# Designing a nanobody against a PIN domain protein

Target sequence: MDIVIDASAILTVIVDEPERNRVIEITTGHSLVGPGSLPWEIGNAFSSMLKRHRLSLKDAQQGLSIFQSVPIRYLAVDLENAVSIAHANNLYAYDAYFLDCASRHAVPLLTLDRPLRRATERIGVHVLEI

Starting nanobody (VHH) sequence: QVQLAESGGGLVQAGGSLRLSCAASGRTGSIFAMGWFRQAPGKERDFVAGIGWIGGRTYYADSVKGRFTITRDNYKNTLYLQMDSLKPEDTAVYYCKGEYFGSSLLIVIDVWGQGTLVTVSS

This is the structural model for those sequences.
Amino acid sequence: MDIVIDASAILTVIVDEPERNRVIEITTGHSLVGPGSLPWEIGNAFSSMLKRHRLSLKDAQQGLSIFQSVPIRYLAVDLENAVSIAHANNLYAYDAYFLDCASRHAVPLLTLDRPLRRATERIGVHVLEI
Amino acid sequence: QVQLAESGGGLVQAGGSLRLSCAASGRTGSIFAMGWFRQAPGKERDFVAGIGWIGGRTYYADSVKGRFTITRDNYKNTLYLQMDSLKPEDTAVYYCKGEYFGSSLLIVIDVWGQGTLVTVSS
């Protein structure tokens, strides 16, 4: 079964946080999919941490290598629909790309973010909890 | 959505030790750094020590290097500051700071605890 994974959930796996094992458990035996914006969010997360001097470039490169080793299929999103979802649910478009991706392809969403979980439920998309 | 709660402040004699704790709750998986700051009466809030969540790099202000040790308990989502060889100059309100990603990884949010008072008497 395909699962749409949001950026925060995949980041947990990359940085070996306590939630990592639960994300791996939930996703084992499934295919990961997401919007094409997902790698850009991951890149920005590492850039933000580097700008704040919170990790070394070497550690960031290792994290990006781990991300690139995770097989993810990137699915098309409808920009107009994503913006409509964002407006209706008081989200920014970056979050709505995940909802459009999940809704359009009839795929559950895995997220750590409660506001995103609530929005997912409101639009009738199944949400997996960590 | 991250909340921070400090504890462990109090009165101690010069040369003594204290251990401050900062418990993080809420969306703690999005935290990528935490640290301690302090504010003495009539002064600005100054950096004391920080720790990055990835790689575990630690940072210290020169005035506390060698006397203070910052550590993280990943299991409890708790940050600690061990303060040894305390001096009257260390008297201040100590604040825990967390840095975390918002609903999107394009958004970074700073959060502060309420502070805990440390008084070092001579």

The target is a predicted nucleic acid-binding protein with a PIN domain, from an unclassified Candidatus Kentron. Its site is largely helical and combines a nonpolar patch (Ala7, Leu11, Val15, Ala45, Met49) with basic residues (Arg52, Arg54), acidic residues (Glu41, Asp95, Asp113) and the rings of Tyr92 and Tyr94. The nanobody meets it with its binding loops, CDR1, CDR2 and CDR3.

Numbering is sequential along each chain and follows no antibody scheme. Every mutation is in the binder, and each design is built on and compared with the current lead, the best design so far. All structures and binding effects here are computed, and none is measured in a laboratory.

## The helical face and its surroundings

Problem: What does F101M, in CDR3, do to the starting design?

Solution: It is predicted to impair binding severely, so the starting design remains the current lead. Binder Phe101 rests against target Leu11, Ala45 and Met49, whereas the methionine version yields no reliable model of the complex. Both side chains are hydrophobic, which suggests that this patch also needs the breadth and rigidity of a ring.

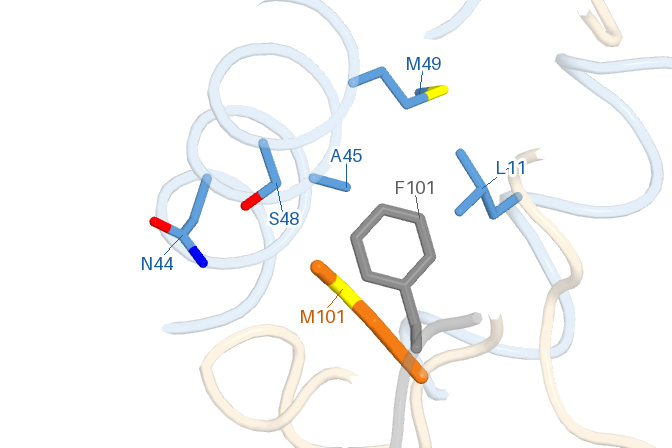
F101M is shown with the old side chain in gray, the new one in orange, and target Leu11, Ala45, Met49 and their neighbors in blue. In every panel, a dashed line is a polar contact in that particular model; the text follows the consensus of the predictions, so the two can differ.

Problem: G29F gives a CDR1 glycine an aromatic side chain. How does the design fare?

Solution: The mutation is predicted to be beneficial and joins the current lead. Binder Gly29 only grazes target Thr12 and Glu19, while Phe29 lies against target Ser8, Glu19 and Leu112. The ring probably helps by covering surface that glycine cannot reach, including a nonpolar leucine.

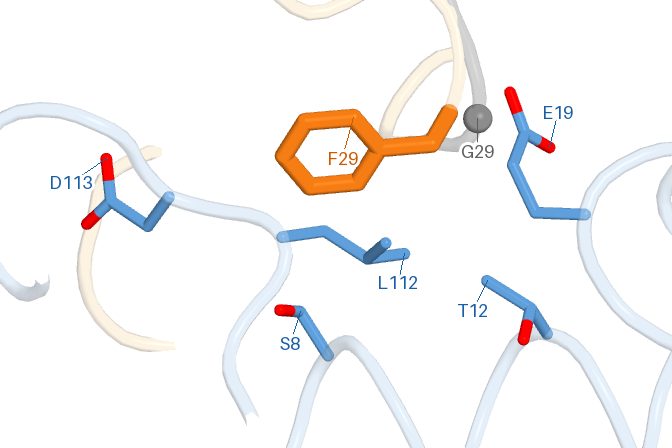
G29F is shown near target Ser8, Thr12, Glu19, Leu112 and Asp113.

Problem: What follows when S104Y places an aromatic ring in CDR3?

Solution: The change is predicted to be strongly deleterious, and serine stays. In the current lead, binder Ser104 makes only slight contact with target Glu41, Tyr94 and Asp95. With tyrosine, the nanobody cannot be placed with confidence. Light contact need not mean spare room, and the ring may crowd the target or distort the loop.

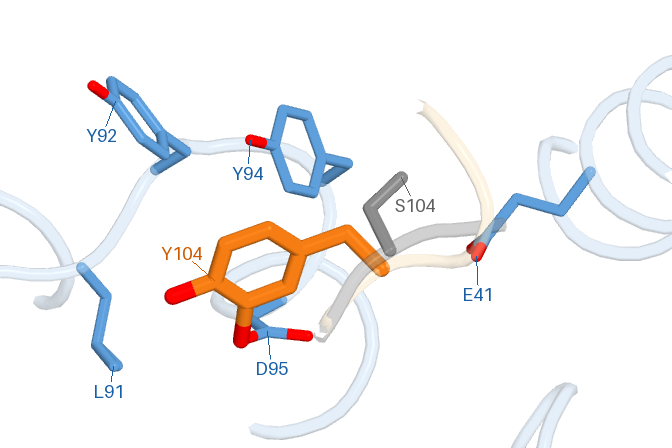
S104Y appears beside target Glu41, Tyr92, Tyr94 and Asp95.

Problem: F32L/Y59W shrinks a CDR1 residue and enlarges one in CDR2. What is their joint effect?

Solution: Together they are predicted to impair binding greatly, and neither is kept. Binder Phe32 sits against target Met49, Arg52 and Arg54, a setting that suits a ring able to meet both sulfur and positive charge. Binder Tyr59 just brushes target Arg54. The new design has no dependable bound arrangement, and either mutation, or both, could be responsible.

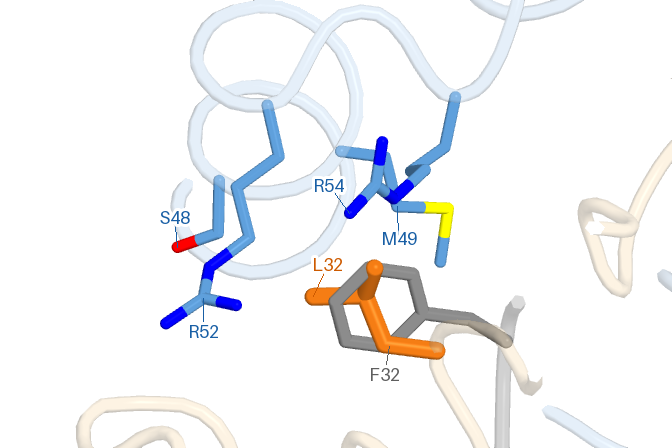
F32L is shown with target Ser48, Met49, Arg52 and Arg54.

Problem: How does CDR1 respond to the more polar side chain of I31H?

Solution: Binding is predicted to be much impaired, leaving the current lead unchanged. Binder Ile31 has only a glancing contact with target Glu17, yet the histidine design gives no trustworthy complex. The contacts do not explain this, though isoleucine may support the shape of its own loop.

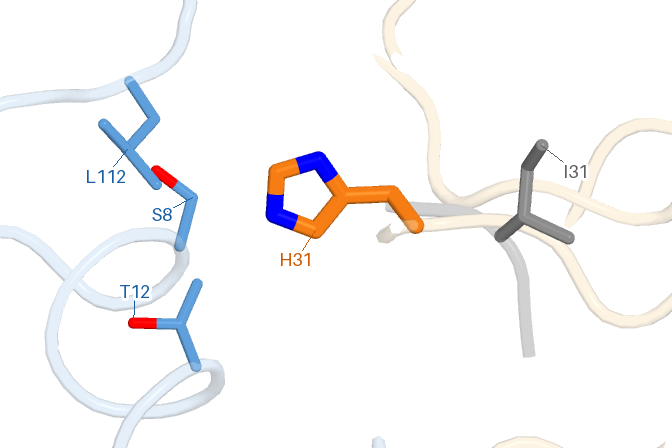
I31H is drawn with target Ser8, Thr12 and Leu112.

## Around target Glu17 and Tyr92

Problem: What comes of W53L/I109F, which removes an aromatic side chain from CDR2 and adds one to CDR3?

Solution: The pair is predicted to improve binding, and both mutations carry forward. Binder Trp53 donates a hydrogen bond to target Glu17, but Leu53 has no lasting contact with the target, nor does either residue at binder position 109. Binder Val108 also loses its contact with target Arg52. These changes do not account for the gain, and neither mutation can be credited alone.

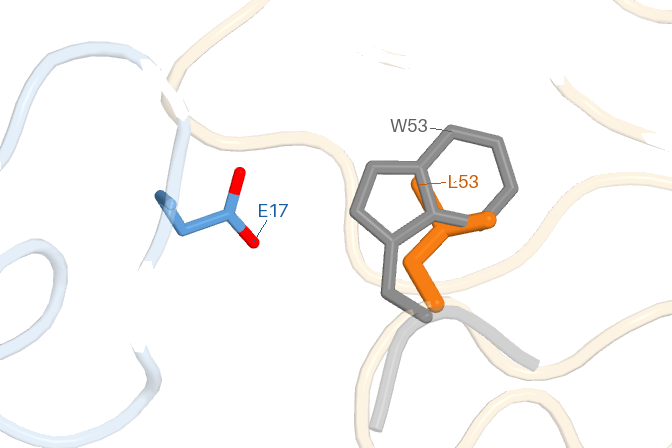
W53L is shown next to target Glu17.

Problem: Does I107F, exchanging a branched CDR3 side chain for a ring, make a difference?

Solution: It is predicted to be beneficial, and this design becomes the current lead. Binder Ile107 and Phe107 each lean on target Tyr92, and with phenylalanine the contact between binder Val108 and target Arg52 returns. An aromatic partner may fit the tyrosine better and settle the adjoining stretch of loop.

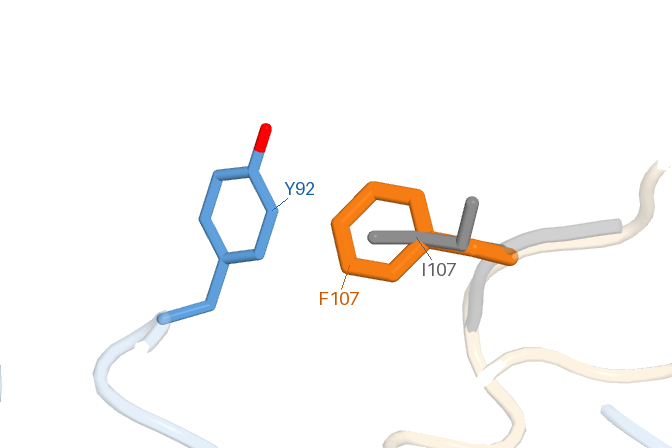
I107F appears alongside target Tyr92.

## The middle of CDR3

Problem: S103V/L106S makes one position nonpolar and another polar. How does the trade turn out?

Solution: It is predicted to be highly deleterious and is not adopted. Binder Ser103 hydrogen bonds to target Asp95 and touches Asp113. Val103 touches these aspartates and target Pro115 but has no hydroxyl for the bond. Binder Leu106 contacts target Asn44 and Tyr94, of which Ser106 keeps only Tyr94. A new contact also forms between binder Tyr75 and target Pro18. The lost hydrogen bond and the reduced packing are both plausible causes, and this design cannot separate them.

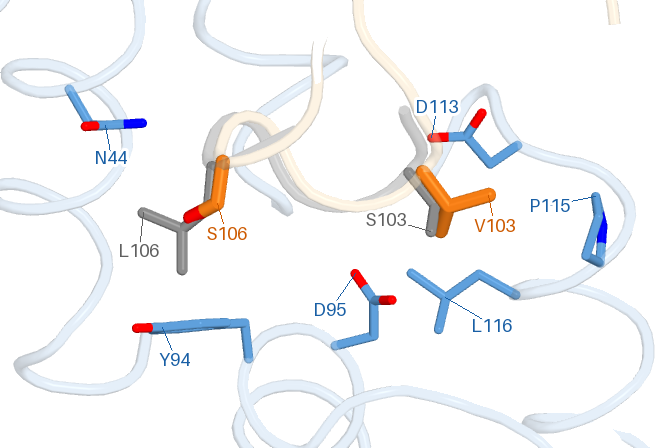
S103V/L106S is shown among target Asn44, Tyr94, Asp95, Asp113 and Pro115.

Problem: What happens when L105A trims a leucine to a methyl group?

Solution: The mutation is predicted to impair binding sharply, so leucine remains. Binder Leu105 nestles among target Ala7, Ser8, Leu11, Glu41 and Ala45, while its backbone hydrogen bonds to target Glu41 and Asn44. Ala105 preserves the backbone bonds but packs only against Glu41. That glutamate gains a contact with binder Leu106 and loses its hydrogen bond to binder Ser104, and binder Asn74 parts from target Pro18. Backbone bonding apparently cannot make up for a mostly emptied pocket.

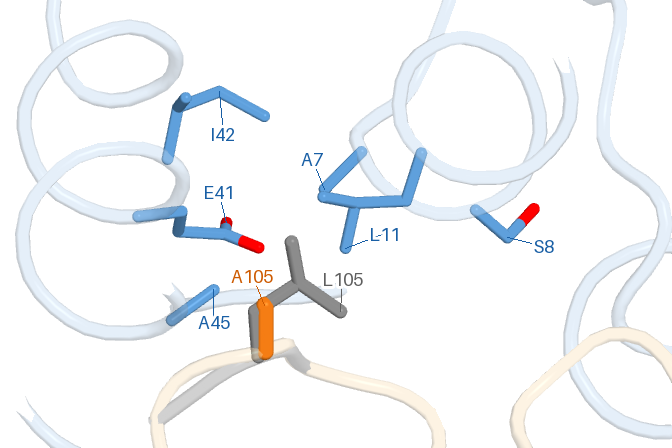
L105A is drawn with target Ala7, Ser8, Leu11, Glu41, Ile42 and Ala45.

## CDR1 and the target's charged residues

Problem: R27E/F32I reverses a charge and replaces a ring. What is the result?

Solution: This combination is predicted to be strongly deleterious, and the current lead stands. Binder Arg27 forms a salt bridge with target Asp113. Glu27 instead brings negative charge close to it, although it hydrogen bonds to the backbone of target Arg114. Binder Ile32 retains target Met49 but loses the ring's contacts with Arg52 and Arg54.

Elsewhere, binder Phe101 gains contact with target Ser48, while binder Phe29, Asn74 and Ser104 lose their links to target Glu19, Pro18 and Glu41, respectively. Charge repulsion and the missing ring may both contribute.

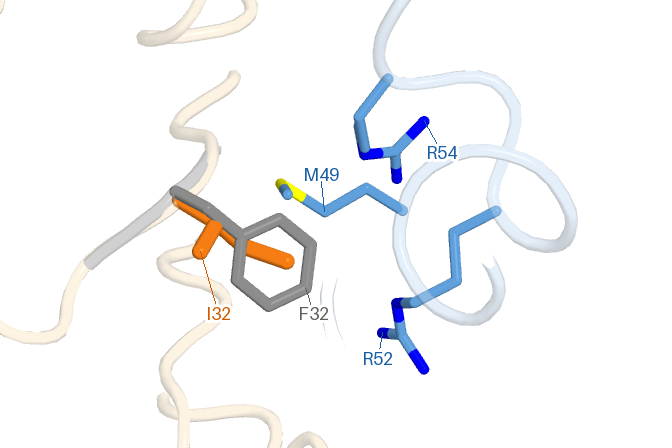
F32I is shown beside target Met49, Arg52 and Arg54.

Problem: How does A33K, with its long, positively charged side chain, affect the design?

Solution: It is predicted to impair binding severely, and alanine is retained. Binder Ala33 lies against target Arg54, and the lysine design has no convincing placement on the target. Added bulk and like charge next to that arginine are the likely difficulties.

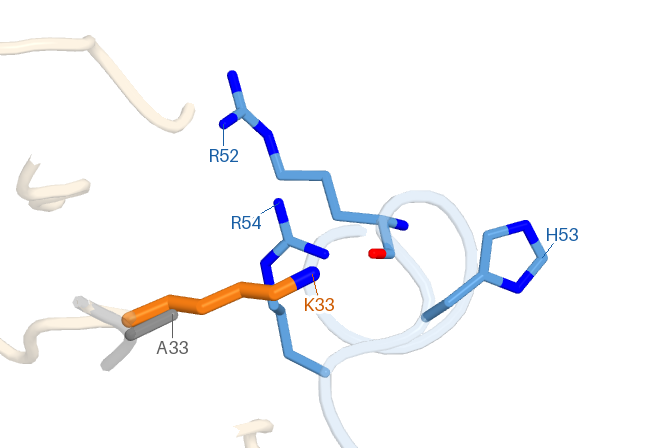
The A33K variant is laid onto the earlier design's pose, with target Arg52, His53 and Arg54.

Problem: What does the short, uncharged side chain of R27T do?

Solution: The mutation is predicted to be deleterious, though less so than R27E/F32I, and arginine stays. The salt bridge to target Asp113 disappears, and binder Thr27 finds no consistent partner. Binder Leu105 picks up a contact with target Ile42, but the net loss suggests that the charge pair is useful.

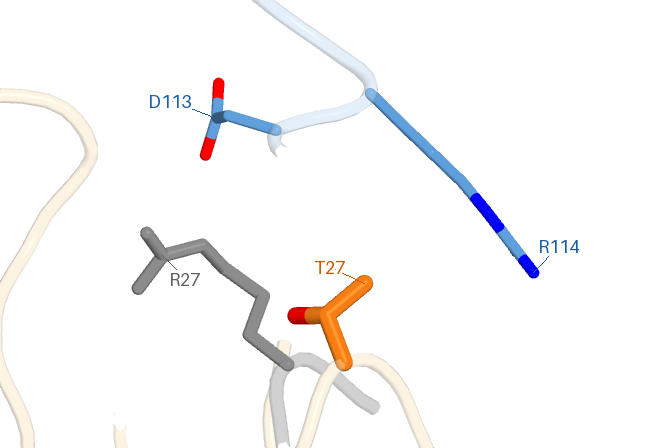
R27T appears with target Asp113 and Arg114.

## CDR3 along the target's helices

Problem: L105N roughly preserves side-chain size while adding polarity. How does it compare?

Solution: Asparagine is predicted to impair binding greatly and is not carried forward. Binder Leu105 fills the pocket lined by target Ala7, Ser8, Leu11, Glu41 and Ala45, whereas no reliable complex emerges with Asn105. Burying an amide costs favorable interactions with water. Taken with L105A, this suggests that the pocket needs both volume and nonpolar character.

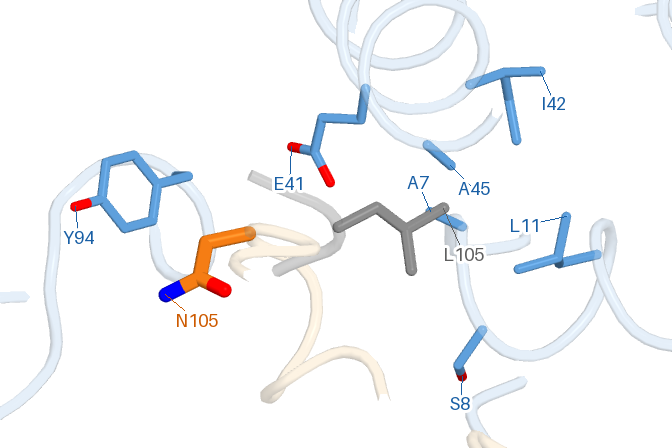
L105N is shown amid target Ala7, Ser8, Leu11, Glu41, Ile42, Ala45 and Tyr94.

Problem: What is the effect of removing a negative charge with E99T?

Solution: The effect is predicted to be highly deleterious, so the current lead keeps its glutamate. Binder Glu99 rests against target Arg52 and forms salt bridges with Arg52 and Arg54, while Thr99 scarcely reaches Arg52. Binder Phe32 also loses contact with target Arg54. Binder Lys97 is no longer close to these like-charged arginines, but any relief seems too small to offset the lost bridges.

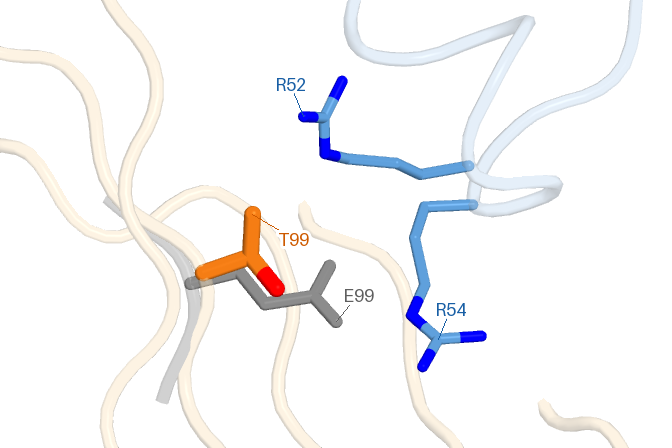
E99T is drawn next to target Arg52 and Arg54.

Problem: How does F101M behave now that the current lead carries other mutations?

Solution: Once again it is predicted to impair binding severely, and phenylalanine stays. This time the complex can be modelled, with binder Met101 touching target Ala45 and Met49 but missing Leu11. Hydrogen bonds to target Glu41 from binder Ser104 and the Leu105 backbone vanish, as does the contact of binder Leu106 with target Asn44. The ring may therefore both cover the patch and position the loop that follows.

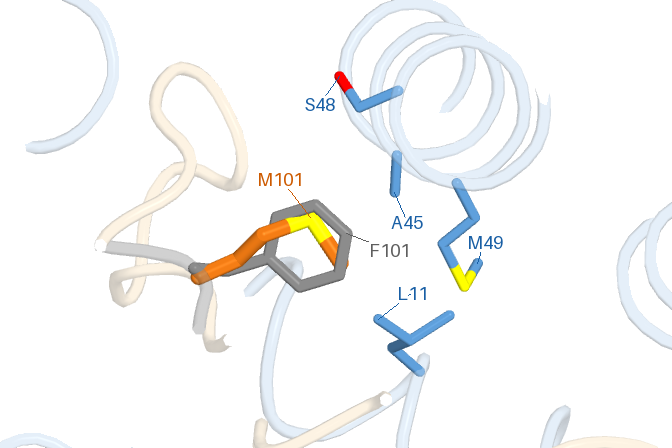
F101M is shown with target Leu11, Ala45, Ser48 and Met49.

## The whole interface

The best design carries G29F/W53L/I107F/I109F. Together these mutations are predicted to improve binding greatly over the start, and the interface is modelled with confidence.

Final sequence: QVQLAESGGGLVQAGGSLRLSCAASGRTFSIFAMGWFRQAPGKERDFVAGIGLIGGRTYYADSVKGRFTITRDNYKNTLYLQMDSLKPEDTAVYYCKGEYFGSSLLFVFDVWGQGTLVTVSS

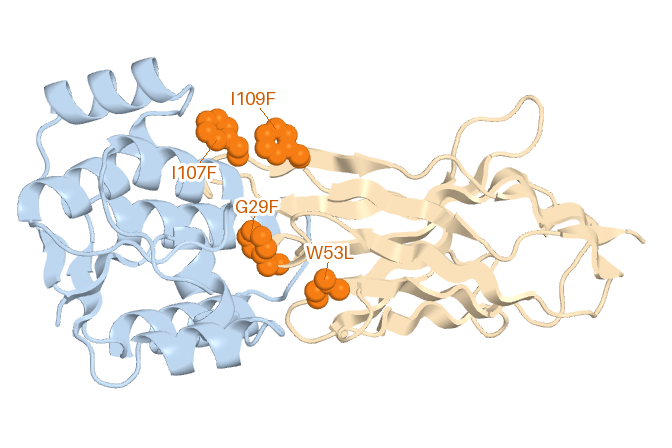
The final complex shows the target in pale blue, the binder in pale orange, and side chains that differ from the start as orange spheres.

The predictions favor a binder that covers the target's nonpolar patch with an aromatic ring at position 101 and a bulky aliphatic side chain at 105. They also favor complementary charges, with binder Glu99 facing target Arg52 and Arg54 and, less critically, binder Arg27 facing target Asp113. Phenylalanines at binder positions 29 and 107 add to this foundation, near target Leu112 and Tyr92, respectively.

The evidence is less direct for keeping the binder's aromatic Phe32, hydrogen-bonding Ser103 and nonpolar Leu106, because each is changed only alongside another residue. W53L/I109F is likewise supported only as a pair.

The predictions disfavor a small or polar residue at binder position 105, methionine at 101, loss of the salt bridges at 27 or 99, and lysine at 33 beside the target's arginines. They also disfavor histidine at 31 and tyrosine at 104, so a binder residue that hardly meets the target is not necessarily free to change.